Biochemist: The target is a STAS-like domain-containing protein from Campylobacterales: MVINVRNEIGGFDYAGSRDSGVKIREALKTNLEKGDKVTLDFVGMTGVSHSFADEIVGILVRAYGVDLIKNKLMLNNATAEIKSLLNLVIRESRKISA

The starting binder is a nanobody, numbered sequentially along its chain: QLQLVESGGGLVQAGGSLRLSCTASGSSNAMGWFRQGPGKEREFVASIYIAIGYTYYVDSVKGRFTISRDNAKNTLYLQMNSLKSEDTAVYYCAAEGDRLDGDFDHWGKGTRVTVSS

Folding the sequences together gives this model.
Amino acid sequence: MVINVRNEIGGFDYAGSRDSGVKIREALKTNLEKGDKVTLDFVGMTGVSHSFADEIVGILVRAYGVDLIKNKLMLNNATAEIKSLLNLVIRESRKISA
Amino acid sequence: QLQLVESGGGLVQAGGSLRLSCTASGSSNAMGWFRQGPGKEREFVASIYIAIGYTYYVDSVKGRFTISRDNAKNTLYLQMNSLKSEDTAVYYCAAEGDRLDGDFDHWGKGTRVTVSS
């Protein structure tokens, strides 16, 4: 499954709010629980906020552990900044869910 | 495959300083230093998230150790000041791989630091 992030947030090139990530988090949870691989496609995106990154992956790691996303969640067209922020949030959330 | 080579380890007196270097054969989004003391598990020391410029330290080294990077040389540094005997360890350079799991996947062979009283 492929989720186009820009489309999901209404076509903006920056995801600045936690609220804009809620539907993405719900779609990730539903598909990753089944064992399906999901790709987040960041085509056209310049960046995301820490709160958006936490909404889409941090909440899931805290609630269900990193195994929910490990080897199943993939990124396409993410800038180095987006990749770094997502990995930072995952690492922060692993410490809490321990 | 990403290669990491540490250097700068050695014997130093307590209160002294040492600078570790790690040269990477390629780029990564995050790099860090870990250490393993005698009879202990490997523990996190410091990390840097290169694109966003964030740095993190274990509490026991805050104010004494500084992580930095020379992007032109693909080289990570750990400046260690006010060294204590409990800082004695093999220090490992580590880098994030391509997986989205918050783990460091690439590791150097380590450089030994011994702090004498």

How does it sit?

Structural biologist: Mainly along the target helix running from Ala80 to Arg94, with binder Leu100 reaching target strand residues Leu73 and Leu75. All structures here are computed, and every outcome comes from comparing predicted interfaces, with nothing measured.

Biochemist: What happens with binder Tyr49 to Arg and Glu96 to Met?

Structural biologist: Tyr49 rests against target Leu88, and Glu96 hydrogen-bonds to target Asn87. The design ranks far worse than the start, which remains the reference, our best so far. No reliable pose emerges. A charge beside leucine or the loss of a polar partner could be responsible.

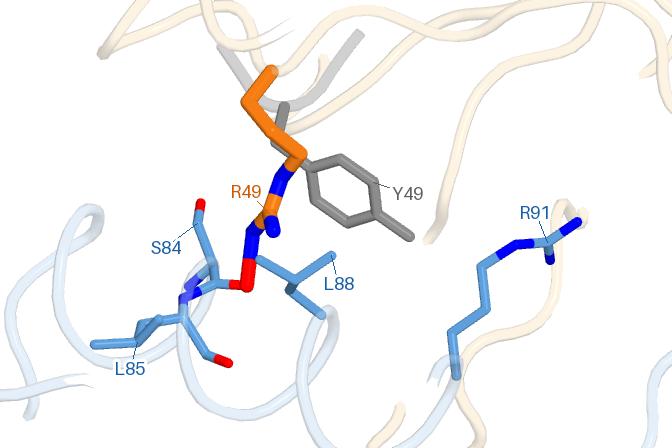
Binder Tyr49 (gray) to Arg (orange), with target Ser84, Leu85, Leu88 and Arg91 in blue. Throughout, dashed lines are the polar contacts of just the one model drawn; the text goes by what most predictions agree on, which may be fewer bonds.

Biochemist: And binder Ala51 to Arg?

Structural biologist: Ala51 lies against target Ala80 and Glu81. The swap is predicted to weaken binding. The binder's placement is uncertain, but arginine may be too bulky here despite the nearby negative charge.

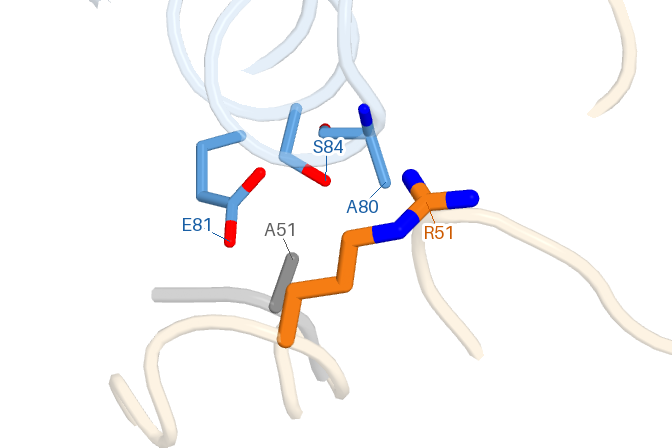
Ala51 to Arg, overlaid on the reference pose, with target Ala80, Glu81 and Ser84.

Biochemist: What about Ala51 to Asn with Arg99 to Tyr?

Structural biologist: Besides that same alanine, this changes a residue that only grazes target Asn71 and Asn87. It ranks worse. Without a trustworthy pose, I can't assign the loss to either swap.

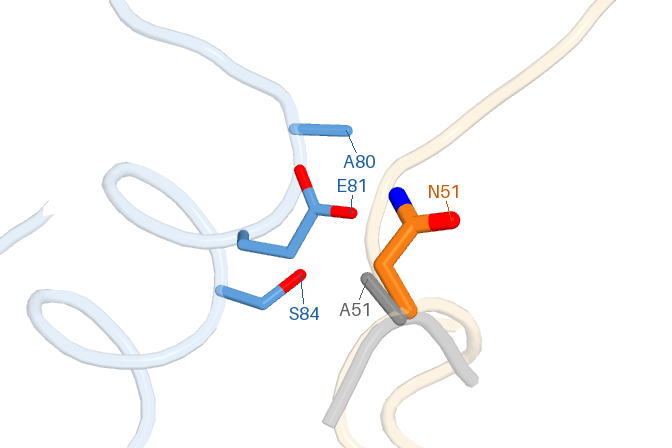
Ala51 to Asn beside target Ala80, Glu81 and Ser84.

Biochemist: Leu100 to Trp with Phe104 to Tyr?

Structural biologist: Leu100 nestles among target Leu73, Leu75 and Ile90, while Phe104 leans on target Arg91. The pair is predicted to destabilize the complex. The new contacts are unresolved. Tryptophan might overfill the hydrophobic patch, though tyrosine's hydroxyl could also matter.

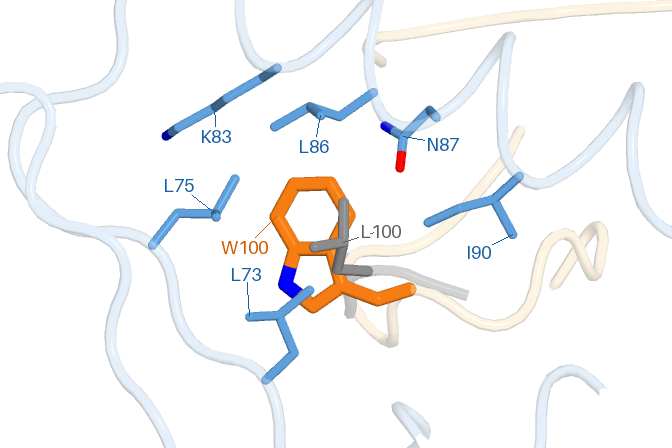
Leu100 to Trp near target Leu73, Leu75 and Ile90.

Biochemist: How does Asn29 to Met fare?

Structural biologist: Asn29 just brushes target Lys83 and Ser84. The design ranks about the same, so the reference stands. Methionine settles against Lys83, a contact that apparently adds little.

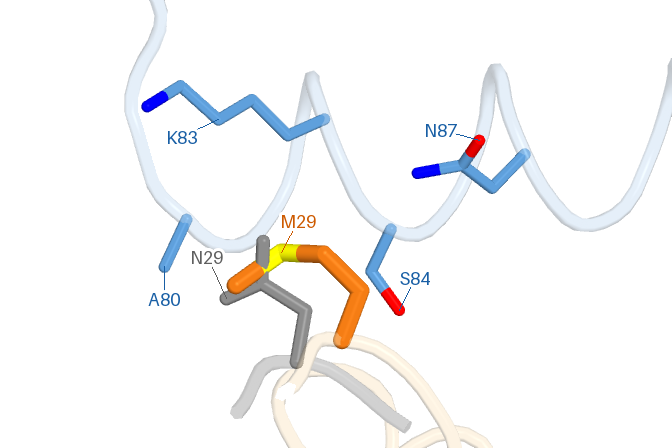
Asn29 to Met beside target Lys83 and Ser84.

Biochemist: And Phe104 to Glu?

Structural biologist: That removes the ring lying against target Arg91. It is predicted to weaken binding greatly, and leaves no dependable pose. Glutamate could pair with arginine in principle, but this one seems to prefer a broad aromatic surface.

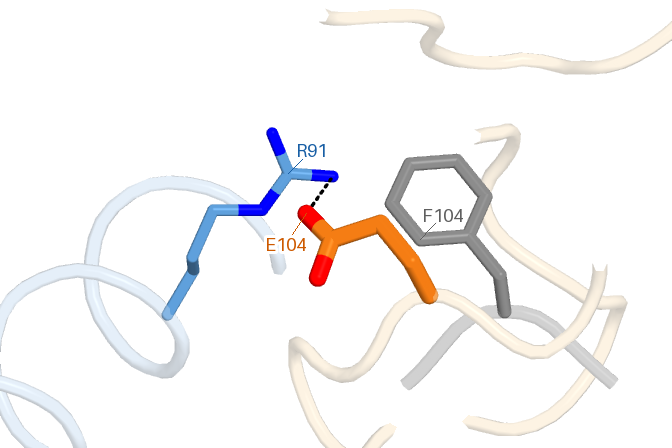
Phe104 to Glu next to target Arg91.

Biochemist: What of Asn29 to Leu with Tyr49 to Phe?

Structural biologist: Asn29 skims target Lys83 and Ser84, and Tyr49 meets target Leu88. This ranks worse, with the arrangement unclear. Both swaps remove polar groups near a partly polar helix face, so either could contribute.

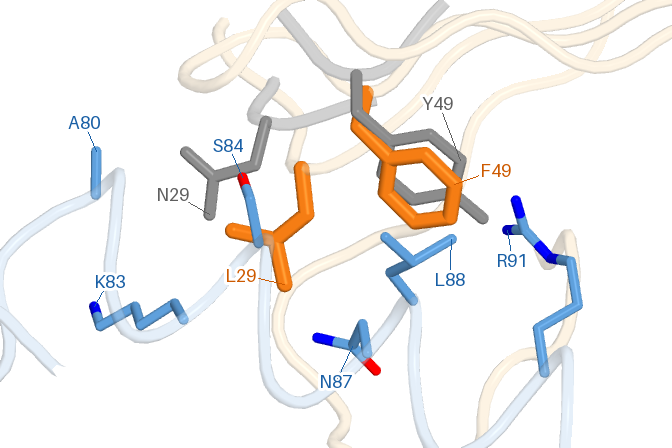
Tyr49 to Phe and Asn29 to Leu, with target Lys83, Ser84 and Leu88.

Biochemist: Gly102 to Asp?

Structural biologist: Gly102 makes a backbone hydrogen bond with target Arg91. The swap is predicted to destabilize the complex. The geometry is doubtful, but a side chain may crowd the helix or restrict a loop shape that glycine allows.

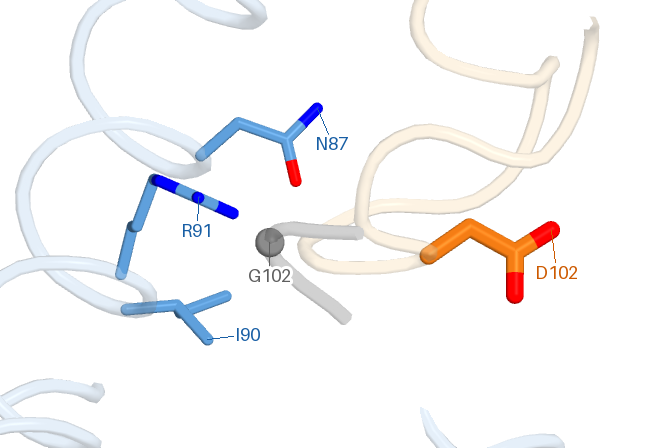
Gly102 to Asp, overlaid on the reference pose, with target Asn87, Ile90 and Arg91.

Biochemist: How about Tyr56 to Val with Arg99 to Asn?

Structural biologist: Tyr56 contacts target Leu88, while Arg99 hardly reaches target Asn71 and Asn87. The design ranks better and becomes the reference, carrying both swaps forward. Val56 only grazes target Lys95 and Asn99 stays peripheral, but binder Tyr49 gains contact with Asn87. Smaller side chains may let the binder settle differently, though neither swap can be credited alone.

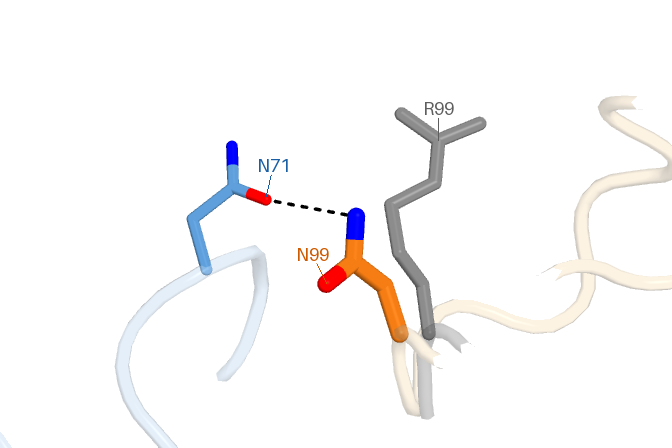
Arg99 to Asn near target Asn71.

Biochemist: From there, Glu96 to Gln?

Structural biologist: In this reference, Glu96 simply rests against target Asn87. The swap is predicted to strengthen binding greatly, and Gln96 joins the reference. It keeps that contact, while binder Gly102 gains a backbone hydrogen bond with Asn87. Removing the charge while keeping the shape plausibly helps the loop fit around that asparagine.

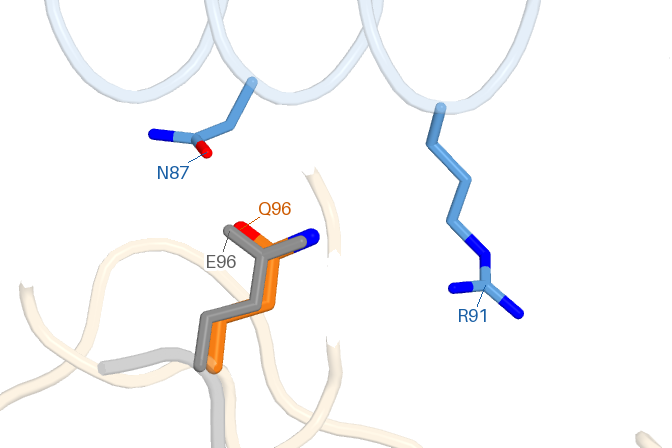
Glu96 to Gln with target Asn87 and Arg91.

Biochemist: Leu100 to Gly with Asp101 to Asn?

Structural biologist: Leu100 fills the target's hydrophobic patch, and Asp101 has a backbone hydrogen bond with target Arg94. The design ranks far worse and cannot be placed reliably. Glycine would leave the patch uncovered, and losing a negative charge near Arg94 may add to the cost.

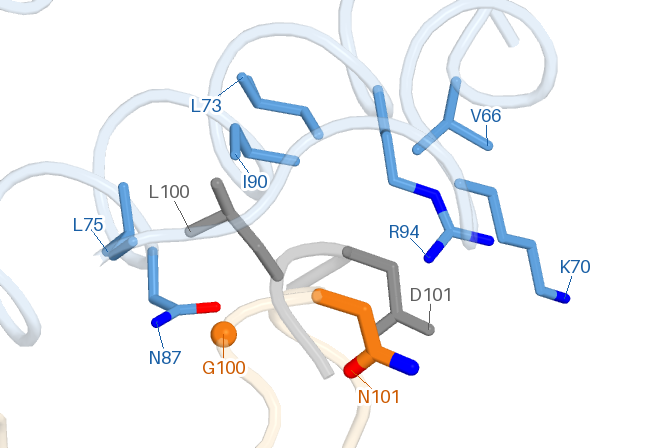
Leu100 to Gly and Asp101 to Asn, overlaid on the reference pose, with target Leu73, Leu75, Ile90 and Arg94.

Biochemist: What about Asn29 to Trp with Gly102 to Trp?

Structural biologist: Both now make backbone hydrogen bonds, Asn29 with target Ser84 and Gly102 with target Asn87 and Arg91. The pair is predicted to destabilize the complex severely. No convincing pose results, perhaps because large rings prevent such a close approach.

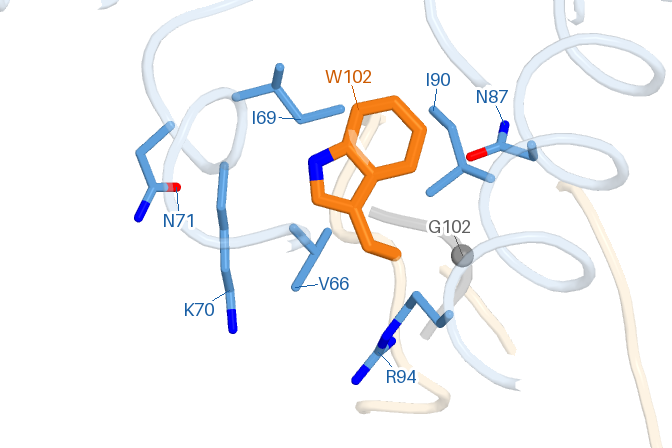
Gly102 to Trp near target Asn87, Ile90 and Arg94.

Biochemist: Ala51 to Leu with Tyr54 to His?

Structural biologist: Ala51 touches target Ala80 and Glu81, and Tyr54 covers target Leu88. This ranks far worse. Both replacements keep those partners, but binder Tyr49 loses target Ser84 and Asn87, and binder Asn29 trades its hydrogen bond with Ser84 for simple contact. That suggests a shift in seating that spreads beyond the swapped positions.

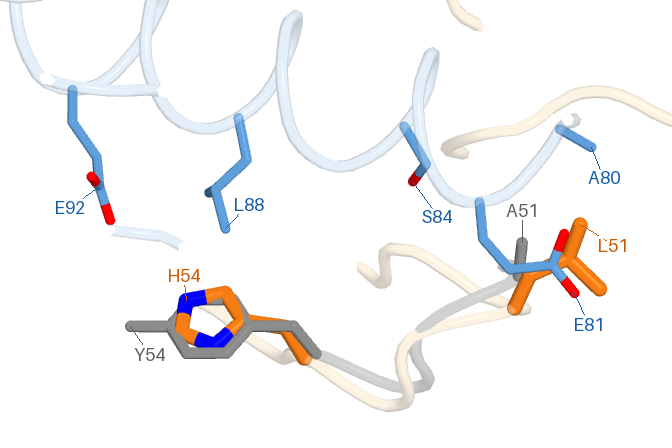
Ala51 to Leu and Tyr54 to His, with target Ala80, Glu81 and Leu88.

Biochemist: And Ile52 to Val with Leu100 to Ser?

Structural biologist: Ile52 lies across target Glu81, Ser84 and Leu85, and Leu100 across target Leu73, Leu75 and Ile90. The swaps are predicted to weaken binding sharply, leaving the pose undetermined. Both shed hydrophobic surface, a likely cause.

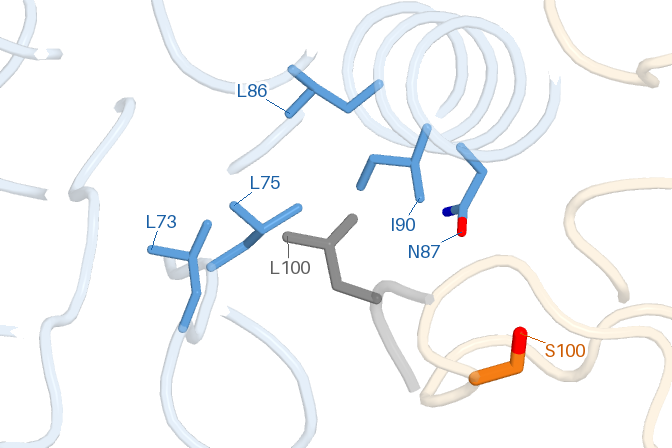
Leu100 to Ser, overlaid on the reference pose, with target Leu73, Leu75 and Ile90.

Biochemist: What does Leu100 to Ile do?

Structural biologist: It reshapes the side chain in that same patch. The design ranks level with the reference, which keeps leucine. Isoleucine holds target Leu73 and Leu75 and exchanges Ile90 for Asn87, while binder Ile52 loses target Leu85. Similar hydrophobic bulk seems sufficient.

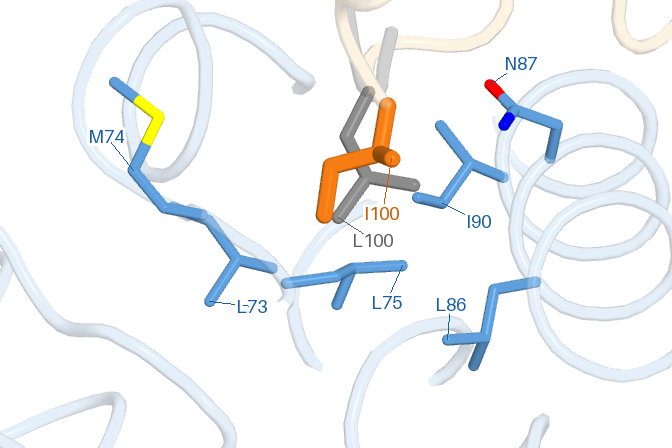
Leu100 to Ile among target Leu73, Leu75, Asn87 and Ile90.

Biochemist: Tyr49 to Leu?

Structural biologist: Tyr49 now spans target Ser84, Asn87 and Leu88. The design ranks far worse, with no credible pose to inspect. Leucine probably lacks the reach and polar tip to cover that mixed surface.

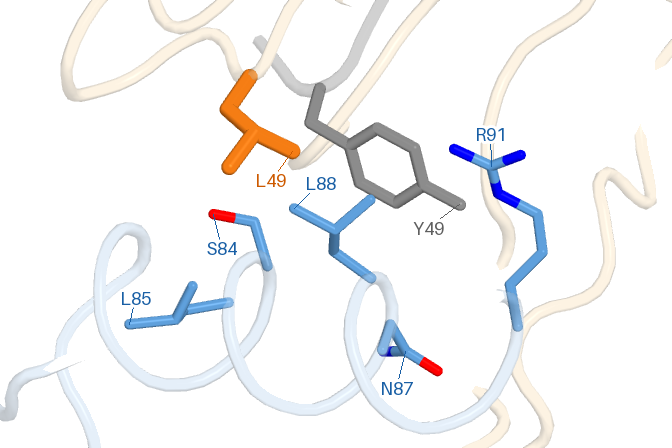
Tyr49 to Leu facing target Ser84, Asn87 and Leu88.

Biochemist: And Asn99 to Asp?

Structural biologist: Asn99 makes only glancing contact with target Asn71 and Asn87. Predicted binding is essentially unchanged, and the swap isn't kept. Aspartate stays just as peripheral, which may be why its charge matters little.

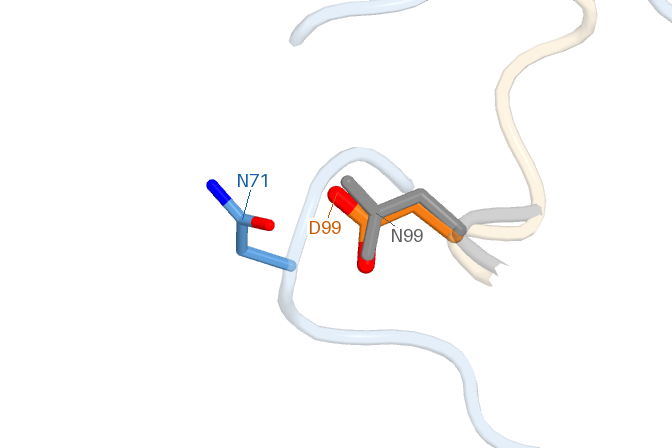
Asn99 to Asp near target Asn71.

Biochemist: How about Asn99 to His with Asp103 to Trp?

Structural biologist: Asn99 sits at that fringe, while Asp103 forms a salt bridge with target Arg94. The design ranks worse. Histidine remains marginal, and tryptophan lies against Arg94 without pairing charges. The lost bridge is a plausible cause, though the swaps aren't separated.

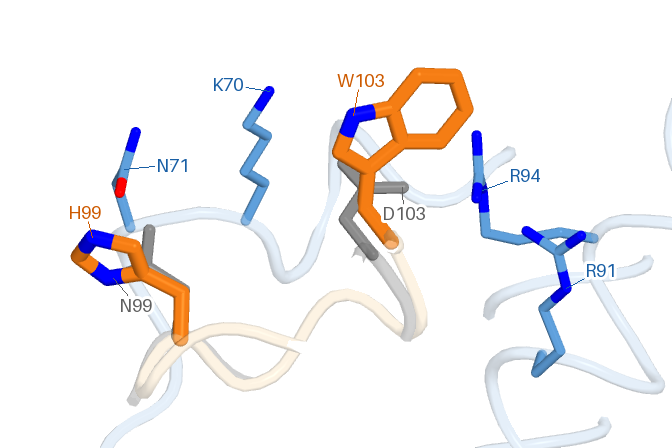
Asp103 to Trp and Asn99 to His, with target Asn71, Arg91 and Arg94.

Biochemist: Which design is best overall?

Structural biologist: The one combining Tyr56 to Val, Glu96 to Gln and Arg99 to Asn. It ranks far better than the start, and its interface is predicted with confidence: QLQLVESGGGLVQAGGSLRLSCTASGSSNAMGWFRQGPGKEREFVASIYIAIGYTVYVDSVKGRFTISRDNAKNTLYLQMNSLKSEDTAVYYCAAQGDNLDGDFDHWGKGTRVTVSS

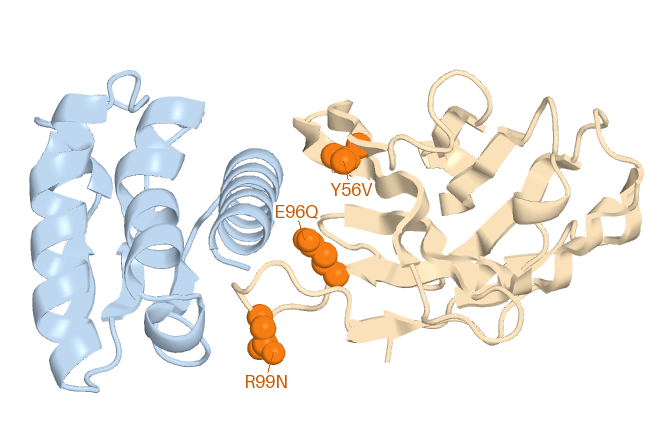
The final complex, with the target pale blue, the binder pale orange and side chains that differ from the start as orange spheres.

Biochemist: So what does this target want from a binder?

Structural biologist: The predictions favor a close fit along its helix. That means a small binder Ala51 by target Ala80 and Glu81, hydrophobic Ile52 by target Leu85, and tyrosines at 49 and 54 over target Leu88, although positions 52 and 54 change only in paired swaps. Target Asn87 is best served by neutral Gln96 and the backbone of Gly102.

They also favor leucine or isoleucine at binder position 100 for the target's hydrophobic patch, aromatic Phe104 against target Arg91, and probably acidic Asp103 beside target Arg94, which binder Asp101 also holds through a backbone hydrogen bond. Binder positions 29 and 99 allow some variation. The predictions argue against enlarging 51 or 102, shrinking 100, removing the ring at 49, or putting a negative charge at 96 or 104.